Designing a minibinder for a bacterial cupin domain-containing protein

The chemical problem at this site is how to grip strands and loops rich in valine, proline and glycine. These offer small nonpolar surfaces and exposed backbone, with only a few polar side chains to pair with. The target is a bacterial cupin domain-containing protein, and the binder is a 68-residue helical miniprotein. All structures and binding changes here come from computation, not experiment.

Target sequence: MRRPGRHESRPCSPSLSTRKIARPTARGSSAMTKMQTKAPAKAKPSAKSKAKAPTYAIETRKTAPQIKGRRAFFKYQDLGVEAASGGAMRAIVTSATKGMSKETGWHYHVCESQFLYMIKGWVDLEMADGTRHRVKAGQTMFIPGGLPHNEIATSDVFELIEVCVPSNMGTVPCDPPAGR

Starting binder: MPPEYTPSERRLVRAVRALMRRAGVSPRMQRVIERALRNPRMPIEEALDAGIALIRLARRRRRRRRRR

A model of the two together, with the target as the first chain:
């Protein structure tokens, strides 16, 4: 019973106060504390409370439910993997119809692994070793957590599948790598 | 440079650090979490949630390994 590990994450950053203190409200992590221990309540267990039993998910790429994401110019769709895996993995479709309006900036992800499969269009990446790559439809990419990279351009229309292990992936902005 | 944390946040950060070590989260991933925690542009909740997810993953792998 208990819920997806997902919380209704508050993508809203603080917007009005001095930006020196970036303290999101604590409501975003309610799942960490809210997952109450087994009280002797009469509550019926749900599939979520039985995290040991695996389940499956089947989704159709075009109609999968839309979710919030980090970039306003992209669309994100949930493929049900996070819930089915109990947070061991997340898979989403990321797409655009007008590309990206500016590069993402240098960053890295706080995860063990990120894997992408490009379905349509292309994305240009700059990697920590100074090289640039155009990842086109039919190509894949593996990015280990902690590796700085920057998305510098996309086609107007693109679509990719992104898989993260585990499901909770932080995105940390960073400076460009040393050595220019 | 380091972000200012409340006392509750400091306690949670210390707990997550200790749990990552005990659960066997790789040193590489521990360093990634530490860089995130020290980055003032990174919301502390996101860094902590990522650390907890790594702890849970490491614990599942240890239980599965023991059964074999």
């Amino acid at each position: 019973m208990r819920r997806p590990g997902r919380h209704e994450s508050r993508p809203c950053s603080p917007s009005l106060s001095t930006r020196k203190i970036a303290r999101p409200t604590a409501r975003g992590s309610s799942a960490m504390t809210k997952m109450q221990t087994k009280a002797p309540a009469k509550a019926k267990p749900s599939a979520k409370s039985k995290a040991k039993a695996p389940t499956y998910a089947i989704e159709t790429r075009k109609t999968a439910p839309q979710i919030k994401g980090r970039r306003a110019f992209f669309k994100y769709q949930d493929l049900g993997v996070e819930a089915a895996s109990g947070g061991a993995m997340r898979a989403i479709v990321t797409s655009a119809t007008k590309g990206m309006s500016k590069e993402t900036g240098w960053h890295y992800h706080v995860c063990e692994s990120q894997f992408l499969y490009m379905i349509k269009g292309w994305v240009d990446l700059e990697m920590a070793d100074g090289t640039r790559h155009r990842v086109k439809a039919g190509q894949t990419m593996f990015i280990p957590g902690g590796l700085p990279h920057n998305e510098i351009a996309t086609s107007d229309v693109f679509e990719l599948i992104e898989v993260c292990v585990p499901s909770n992936m932080g995105t940390v902005p960073c400076d460009p790598p040393a050595g220019r | 440079m380091p972000p200012e944390y409340t006392p509750s946040e400091r306690r949670l950060v210390r707990a997550v650090r200790a749990l990552m070590r005990r659960a066997g989260v790789s040193p590489r991933m521990q360093r990634v979490i530490e860089r995130a925690l020290r980055n003032p542009r990174m919301p502390i909740e996101e860094a902590l949630d990522a650390g907890i997810a790594l702890i849970r993953l490491a614990r599942r792998r240890r239980r599965r390994r023991r059964r074999r």

Initially, binder helix 2 lies against target Tyr108, Val110 and Gly146, the following loop meets target Val172 and Pro173, and helix 3 covers target Glu112 and Pro166. Each round applies swaps to the baseline, the best design so far.

1. Our calculations indicate that Asp49Ile/Ala53Trp strongly disfavors complex formation. In helix 3 of the baseline, Ala53 rests on target Pro166, while Asp49 only grazes target Asn168. The variant has no reliable docked structure. An indole may not fit where a methyl sits, though either swap could be responsible.

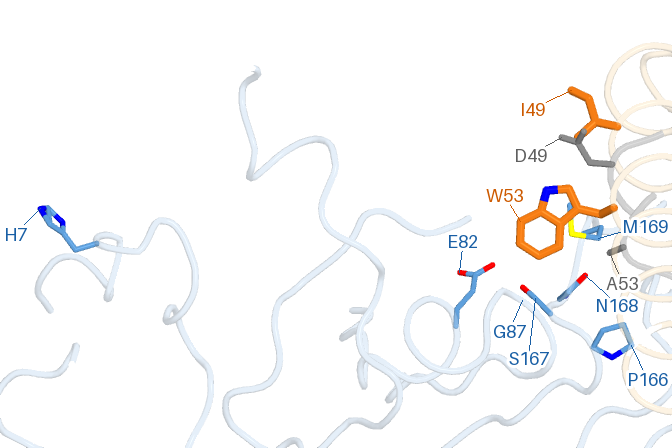
Ala53Trp and Asp49Ile near target Pro166 and Asn168, with old side chains gray, new ones orange and target residues blue. In every panel, a dashed line is a polar contact in that particular model; the text counts only contacts that most of the models share.

2. Flag on Met42Asn/Leu57Ala: a large predicted affinity loss. The binder's loop residue Met42 covers target Gly170 and Val172, and its Leu57 leans on target Glu112. Both swaps remove nonpolar surface, a plausible cause, although the variant cannot be placed well enough to check.

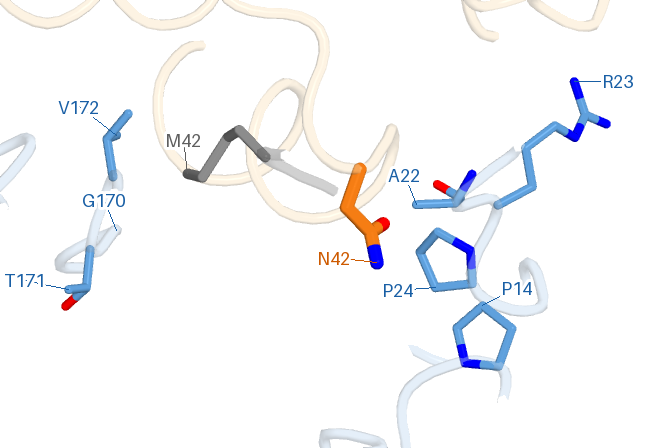
Met42Asn, overlaid on the baseline pose, beside target Gly170, Thr171 and Val172.

3. With Leu54Tyr/Arg61Pro in place, binding is expected to fall far below the baseline. Binder Leu54 sits against target Glu112 and Pro166, and binder Arg61 just reaches that glutamate. No dependable binding mode emerges. Tyrosine may crowd the site, and proline, lacking a backbone NH, may disrupt helix 3.

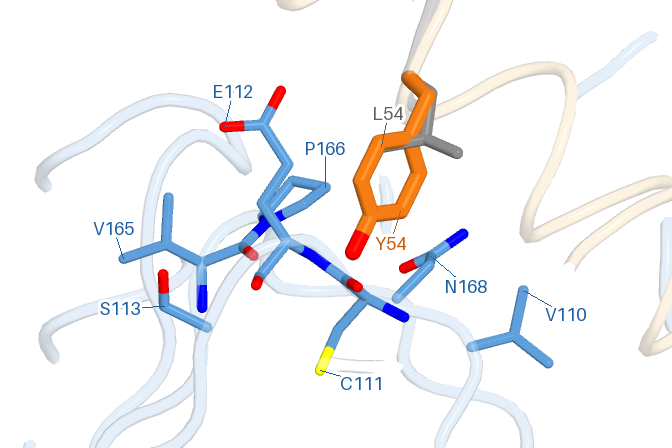
Leu54Tyr, overlaid on the baseline pose, near target Glu112 and Pro166.

4. Predicted binding after Arg35Ile/Ala50Ser/Arg63Gln remains comparable, so the swaps are not kept. Binder Arg35 gives up its hydrogen bond to the target Gly146 backbone, and isoleucine merely brushes target Tyr108. In the shifted pose, binder Ser50 retains alanine's contact with target Val110 and adds hydrogen bonds to Asn168 and the Gly170 backbone. Gains and losses may cancel. Position 63 stays off the interface.

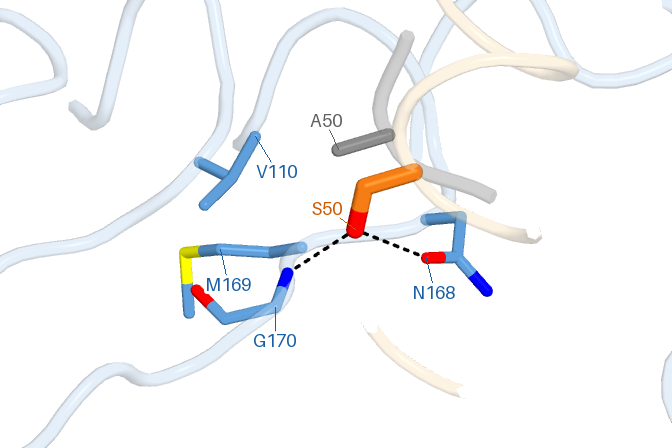
Ala50Ser with target Val110, Asn168 and Gly170.

5. Our calculations indicate that Arg35Val/Pro43Met/Glu46Asp is roughly neutral, and the baseline stands. The binder shifts, and position 35 again trades its hydrogen bond for a glancing contact with target Tyr108, suggesting that this bond is dispensable in the starting design. Binder positions 43 and 46 make no lasting contact before or after.

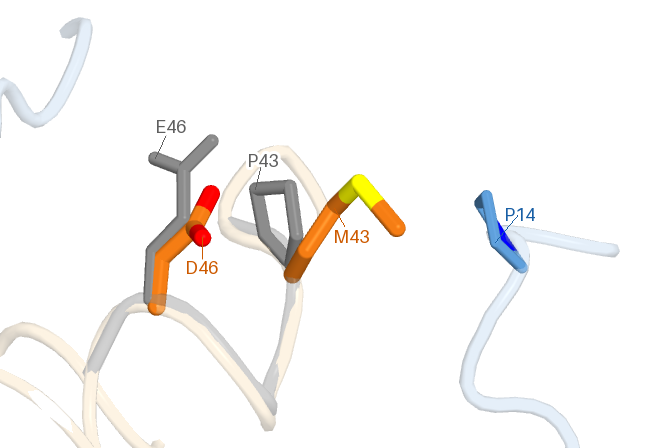
Pro43Met and Glu46Asp with target Pro14, the old binder overlaid on the new pose.

6. Flag on Glu9Asp/Met42Val/Ala53Val: a steep drop in computed affinity. Binder Glu9, in helix 1, is off the interface, and the variant finds no convincing pose. Short, branched valine may fail to reach target Gly170 and Val172 from position 42, yet be too bulky against target Pro166 at position 53.

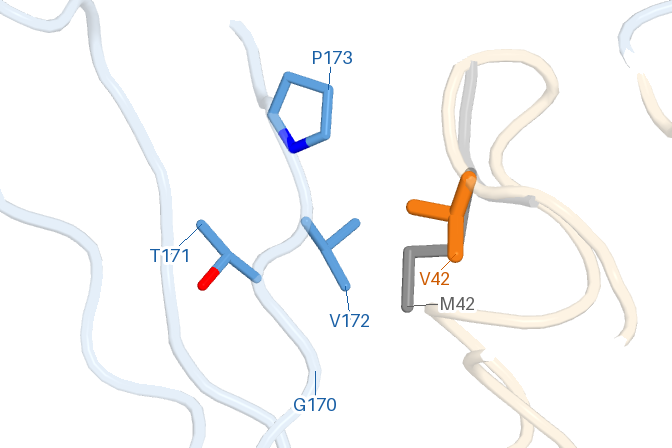
Met42Val, overlaid on the baseline pose, beside target Gly170 and Val172.

7. For Pro40Phe/Arg41Ile/Glu45Ser, binding is expected to decrease sharply. In the baseline, binder Arg41 lies on target Pro173, Glu45 skims target Ser29, and Pro40 has no stable partner. The new contacts cannot be assigned. Losing proline's rigidity or arginine's reach could unsettle the loop.

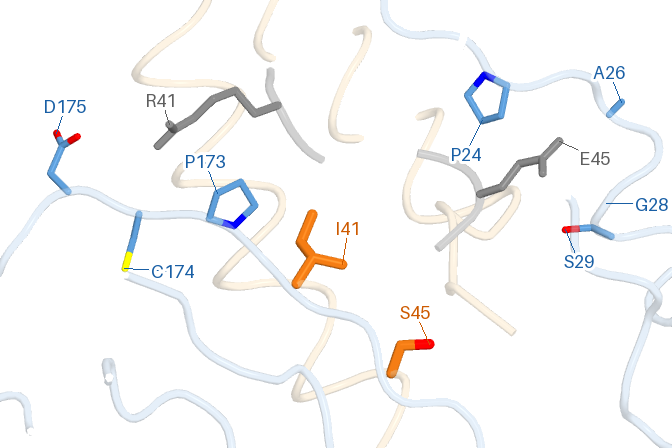
Arg41Ile and Glu45Ser, overlaid on the baseline pose, with target Ser29, Pro173 and Asp175.

8. Predicted binding after Glu9Asp/Met42Tyr improves greatly, making this the new baseline. Binder Tyr42 covers target Thr171 and Val172, where methionine covers Gly170 and Val172. As the pose adjusts, the binder's Ala36 backbone hydrogen-bonds to target Tyr108 and its Arg60 meets target Ala88. A broad ring lying on a strand is the likelier explanation, since Asp9 only grazes target Arg19, but neither swap is tested alone.

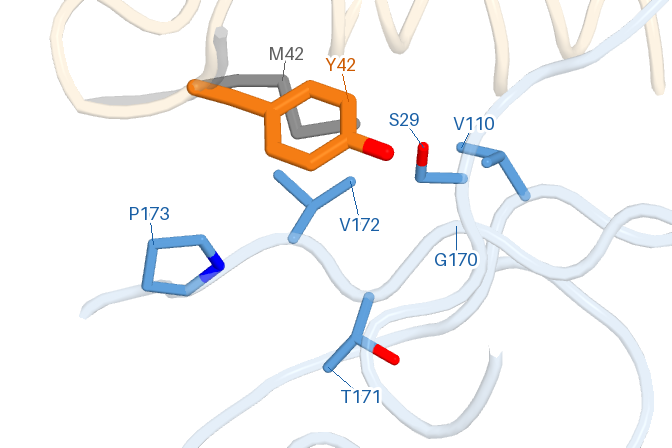
Met42Tyr with target Thr171 and Val172, the old binder overlaid on the new pose.

9. Our calculations indicate that Ser8Gln/Glu45Gln makes little difference to complex formation, and it is dropped. Binder position 8 remains out of contact. Glu45, which touches target Leu16 in the current baseline, loses that contact as glutamine in a shifted pose, apparently at little cost.

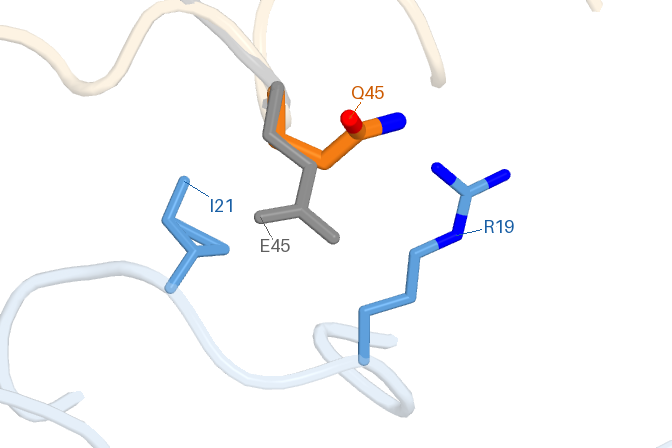
Glu45Gln with target Arg19 and Ile21, the old binder overlaid on the new pose.

10. Flag on Pro27Glu/Glu46Asp/Ala53Ser: a predicted affinity gain, and all three swaps join the baseline. Binder Ser53 stays on target Pro166 but loses alanine's contact with Asn168, while a shift brings binder Met29 onto target Val110. Positions 27 and 46 have no persistent target partner either way. The extra methionine packing may help, but the contacts do not reveal which swap matters.

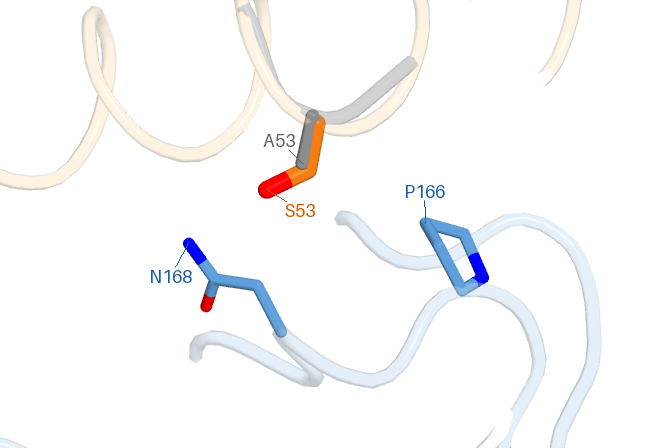
Ala53Ser with target Pro166 and Asn168, the old binder overlaid on the new pose.

11. Once Val32Arg/Arg56Glu is introduced, binding is expected to drop far below the baseline. Binder Val32, in helix 2, nestles among target Tyr108, Val110 and Gly146. Arginine keeps only Tyr108, and the binder docks differently, with its Glu56 just brushing target Pro166. A long, charged side chain probably suits this compact, largely nonpolar spot poorly.

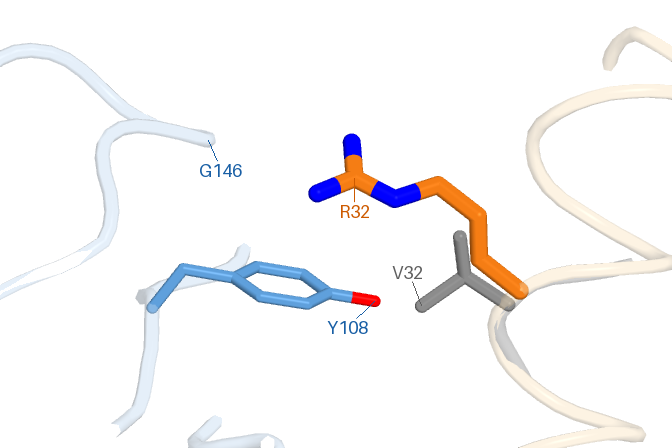
Val32Arg with target Tyr108 and Gly146, the old binder overlaid on the new pose.

12. Modelled binding after Val32Ile/Arg35Ser deteriorates. Binder Ile32 keeps valine's partners and adds target Gly145. Ser35 hydrogen-bonds to target Tyr108, replacing arginine's packing there and its bond to the Gly146 backbone. Binder Ser53 leaves target Pro166 and, along with the binder's Asp49 backbone, bonds to target Asn168. Isoleucine's extra carbon may nudge the binder out of position, though losing Arg35 could also contribute.

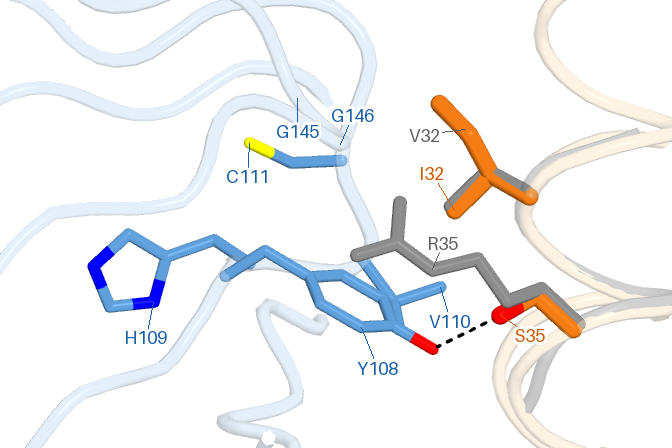
Val32Ile and Arg35Ser with target Tyr108, Val110 and Gly146, the old binder overlaid on the new pose.

13. Our calculations indicate that Asp46Lys/Arg61Tyr disfavors complex formation. In this baseline, binder Arg61 forms a salt bridge with target Glu112. Uncharged tyrosine holds no contact, and binder Met29 slips off target Val110. The lost charge pair is the simplest explanation, as position 46 engages the target with neither side chain.

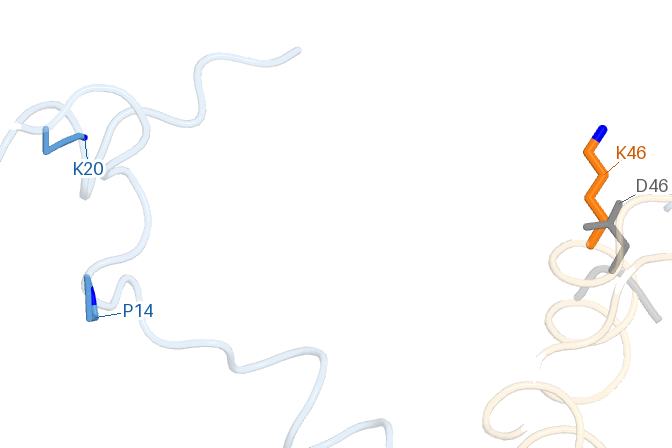
Asp46Lys with target Pro14 and Lys20.

14. Flag on Arg28Met/Asp46Arg: a large loss of predicted affinity. Binder Arg28, in helix 2, donates hydrogen bonds to the backbone of target Glu112 and Gly145. Methionine cannot, and only skims Gly145, which likely explains much of the loss. Binder Arg60 also leaves target Ala88, while Ser53 gains a bond to target Asn168. Arg46 finds no partner, though its reversed charge could act at a distance.

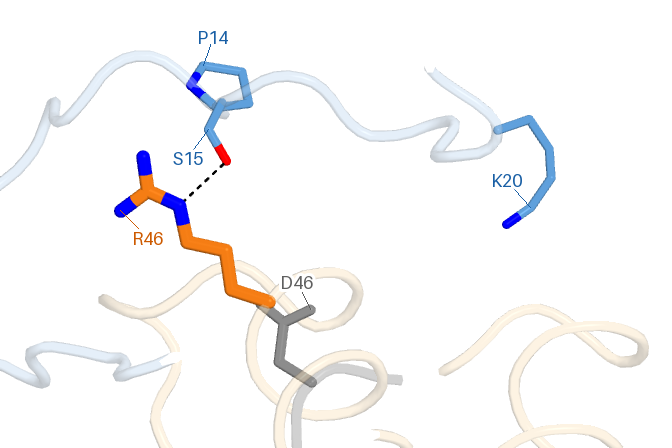
Asp46Arg with target Pro14, Ser15 and Lys20.

15. With Val32Ile/Glu45Asp/Arg56Glu, binding is expected to decrease relative to the baseline. Binder Ile32 again adds target Gly145, and the bonds to target Asn168 from round 12 return. Meanwhile, binder Met29 and Arg60 lose target Val110 and Ala88, respectively. Positions 45 and 56 stay unengaged and Arg35 is intact, which strengthens the suspicion that isoleucine is too large here without proving it.

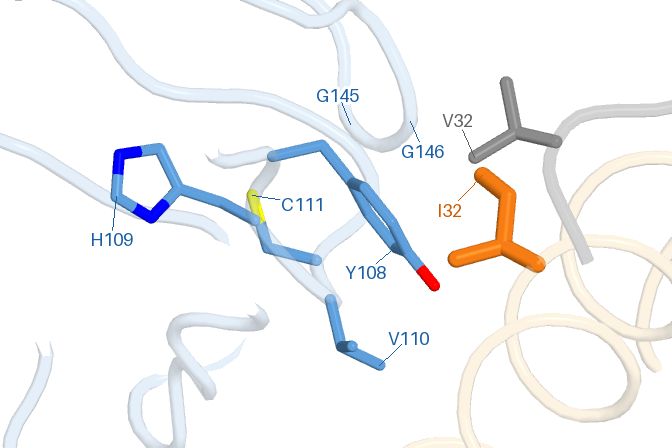
Val32Ile with target Tyr108, Val110, Gly145 and Gly146.

16. Computed binding after Ile33Val/Arg41Pro/Tyr42Ala deteriorates severely. In the baseline, binder Arg41 lies along target Pro173 and Cys174 and forms a salt bridge with Asp175, while binder Tyr42 covers target Thr171 and Val172. Proline and alanine keep none of this. Binder Val33 hardly reaches target Val110, which isoleucine covers, and Met29 loses it too. A new bond from the binder's Asp49 backbone to target Asn168 apparently cannot offset so much lost contact.

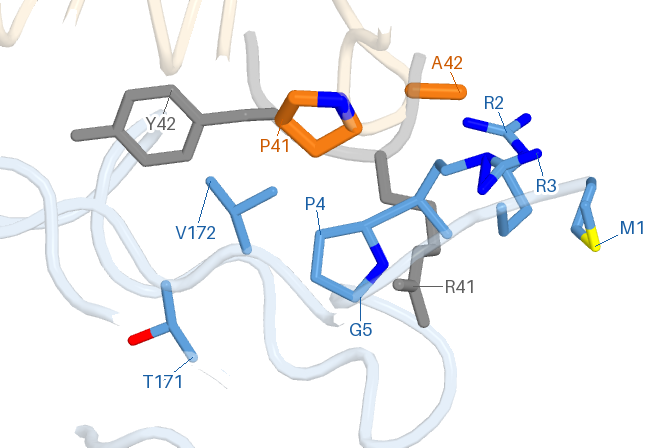
Arg41Pro and Tyr42Ala with target Thr171, Val172 and the target's N-terminal residues, the old binder overlaid on the new pose.

17. Our calculations indicate that Arg35Val/Pro43Thr/Leu54Lys strongly disfavors complex formation. Beforehand, binder Arg35 engages target Tyr108 and Gly146, Leu54 rests on target Pro166, and Pro43 is free. The variant has no trustworthy pose. A charge against the proline ring is the main suspect, since round 5 tolerates Arg35Val and a swap at 43, albeit on an earlier baseline.

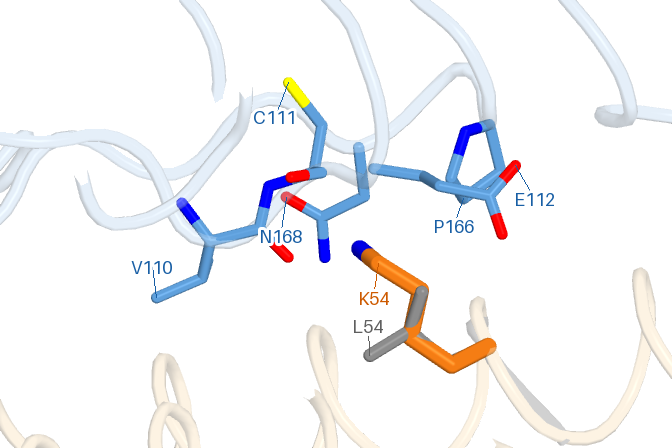
Leu54Lys, overlaid on the baseline pose, near target Val110, Glu112 and Pro166.

The best design is the one from round 10, carrying Glu9Asp/Pro27Glu/Met42Tyr/Glu46Asp/Ala53Ser. It is predicted to bind far better than the start, with a confidently modelled interface.

Final binder: MPPEYTPSDRRLVRAVRALMRRAGVSERMQRVIERALRNPRYPIEDALDAGISLIRLARRRRRRRRRR

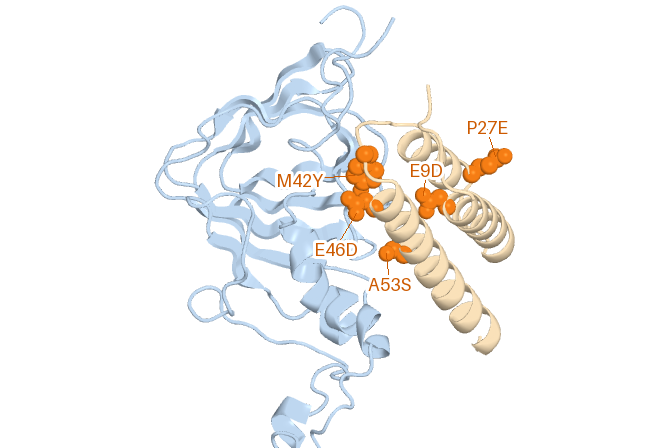
The final complex, with the target pale blue, the binder pale orange and side chains that differ from the start as orange spheres.

So what does this target want? On binder helix 2, the predictions favor Arg28 for hydrogen bonding to target backbone, and nonpolar Met29, Val32 and Ile33 around target Val110. In the binder's loop, they favor Arg41 paired with target Asp175 and a large side chain at 42, with tyrosine the best of those tried. On helix 3, they favor small residues at 50 and 53, leucines at 54 and 57 against target Pro166, and Arg61 opposite target Glu112.

They argue against enlarging binder position 32, shortening 42, adding bulk at 53, placing tyrosine or lysine at 54, or removing the arginines at 28, 41 and 61. Extra hydrogen bonds to target Asn168 never accompany a predicted gain. Because every round combines swaps, each of these single-position preferences remains an inference.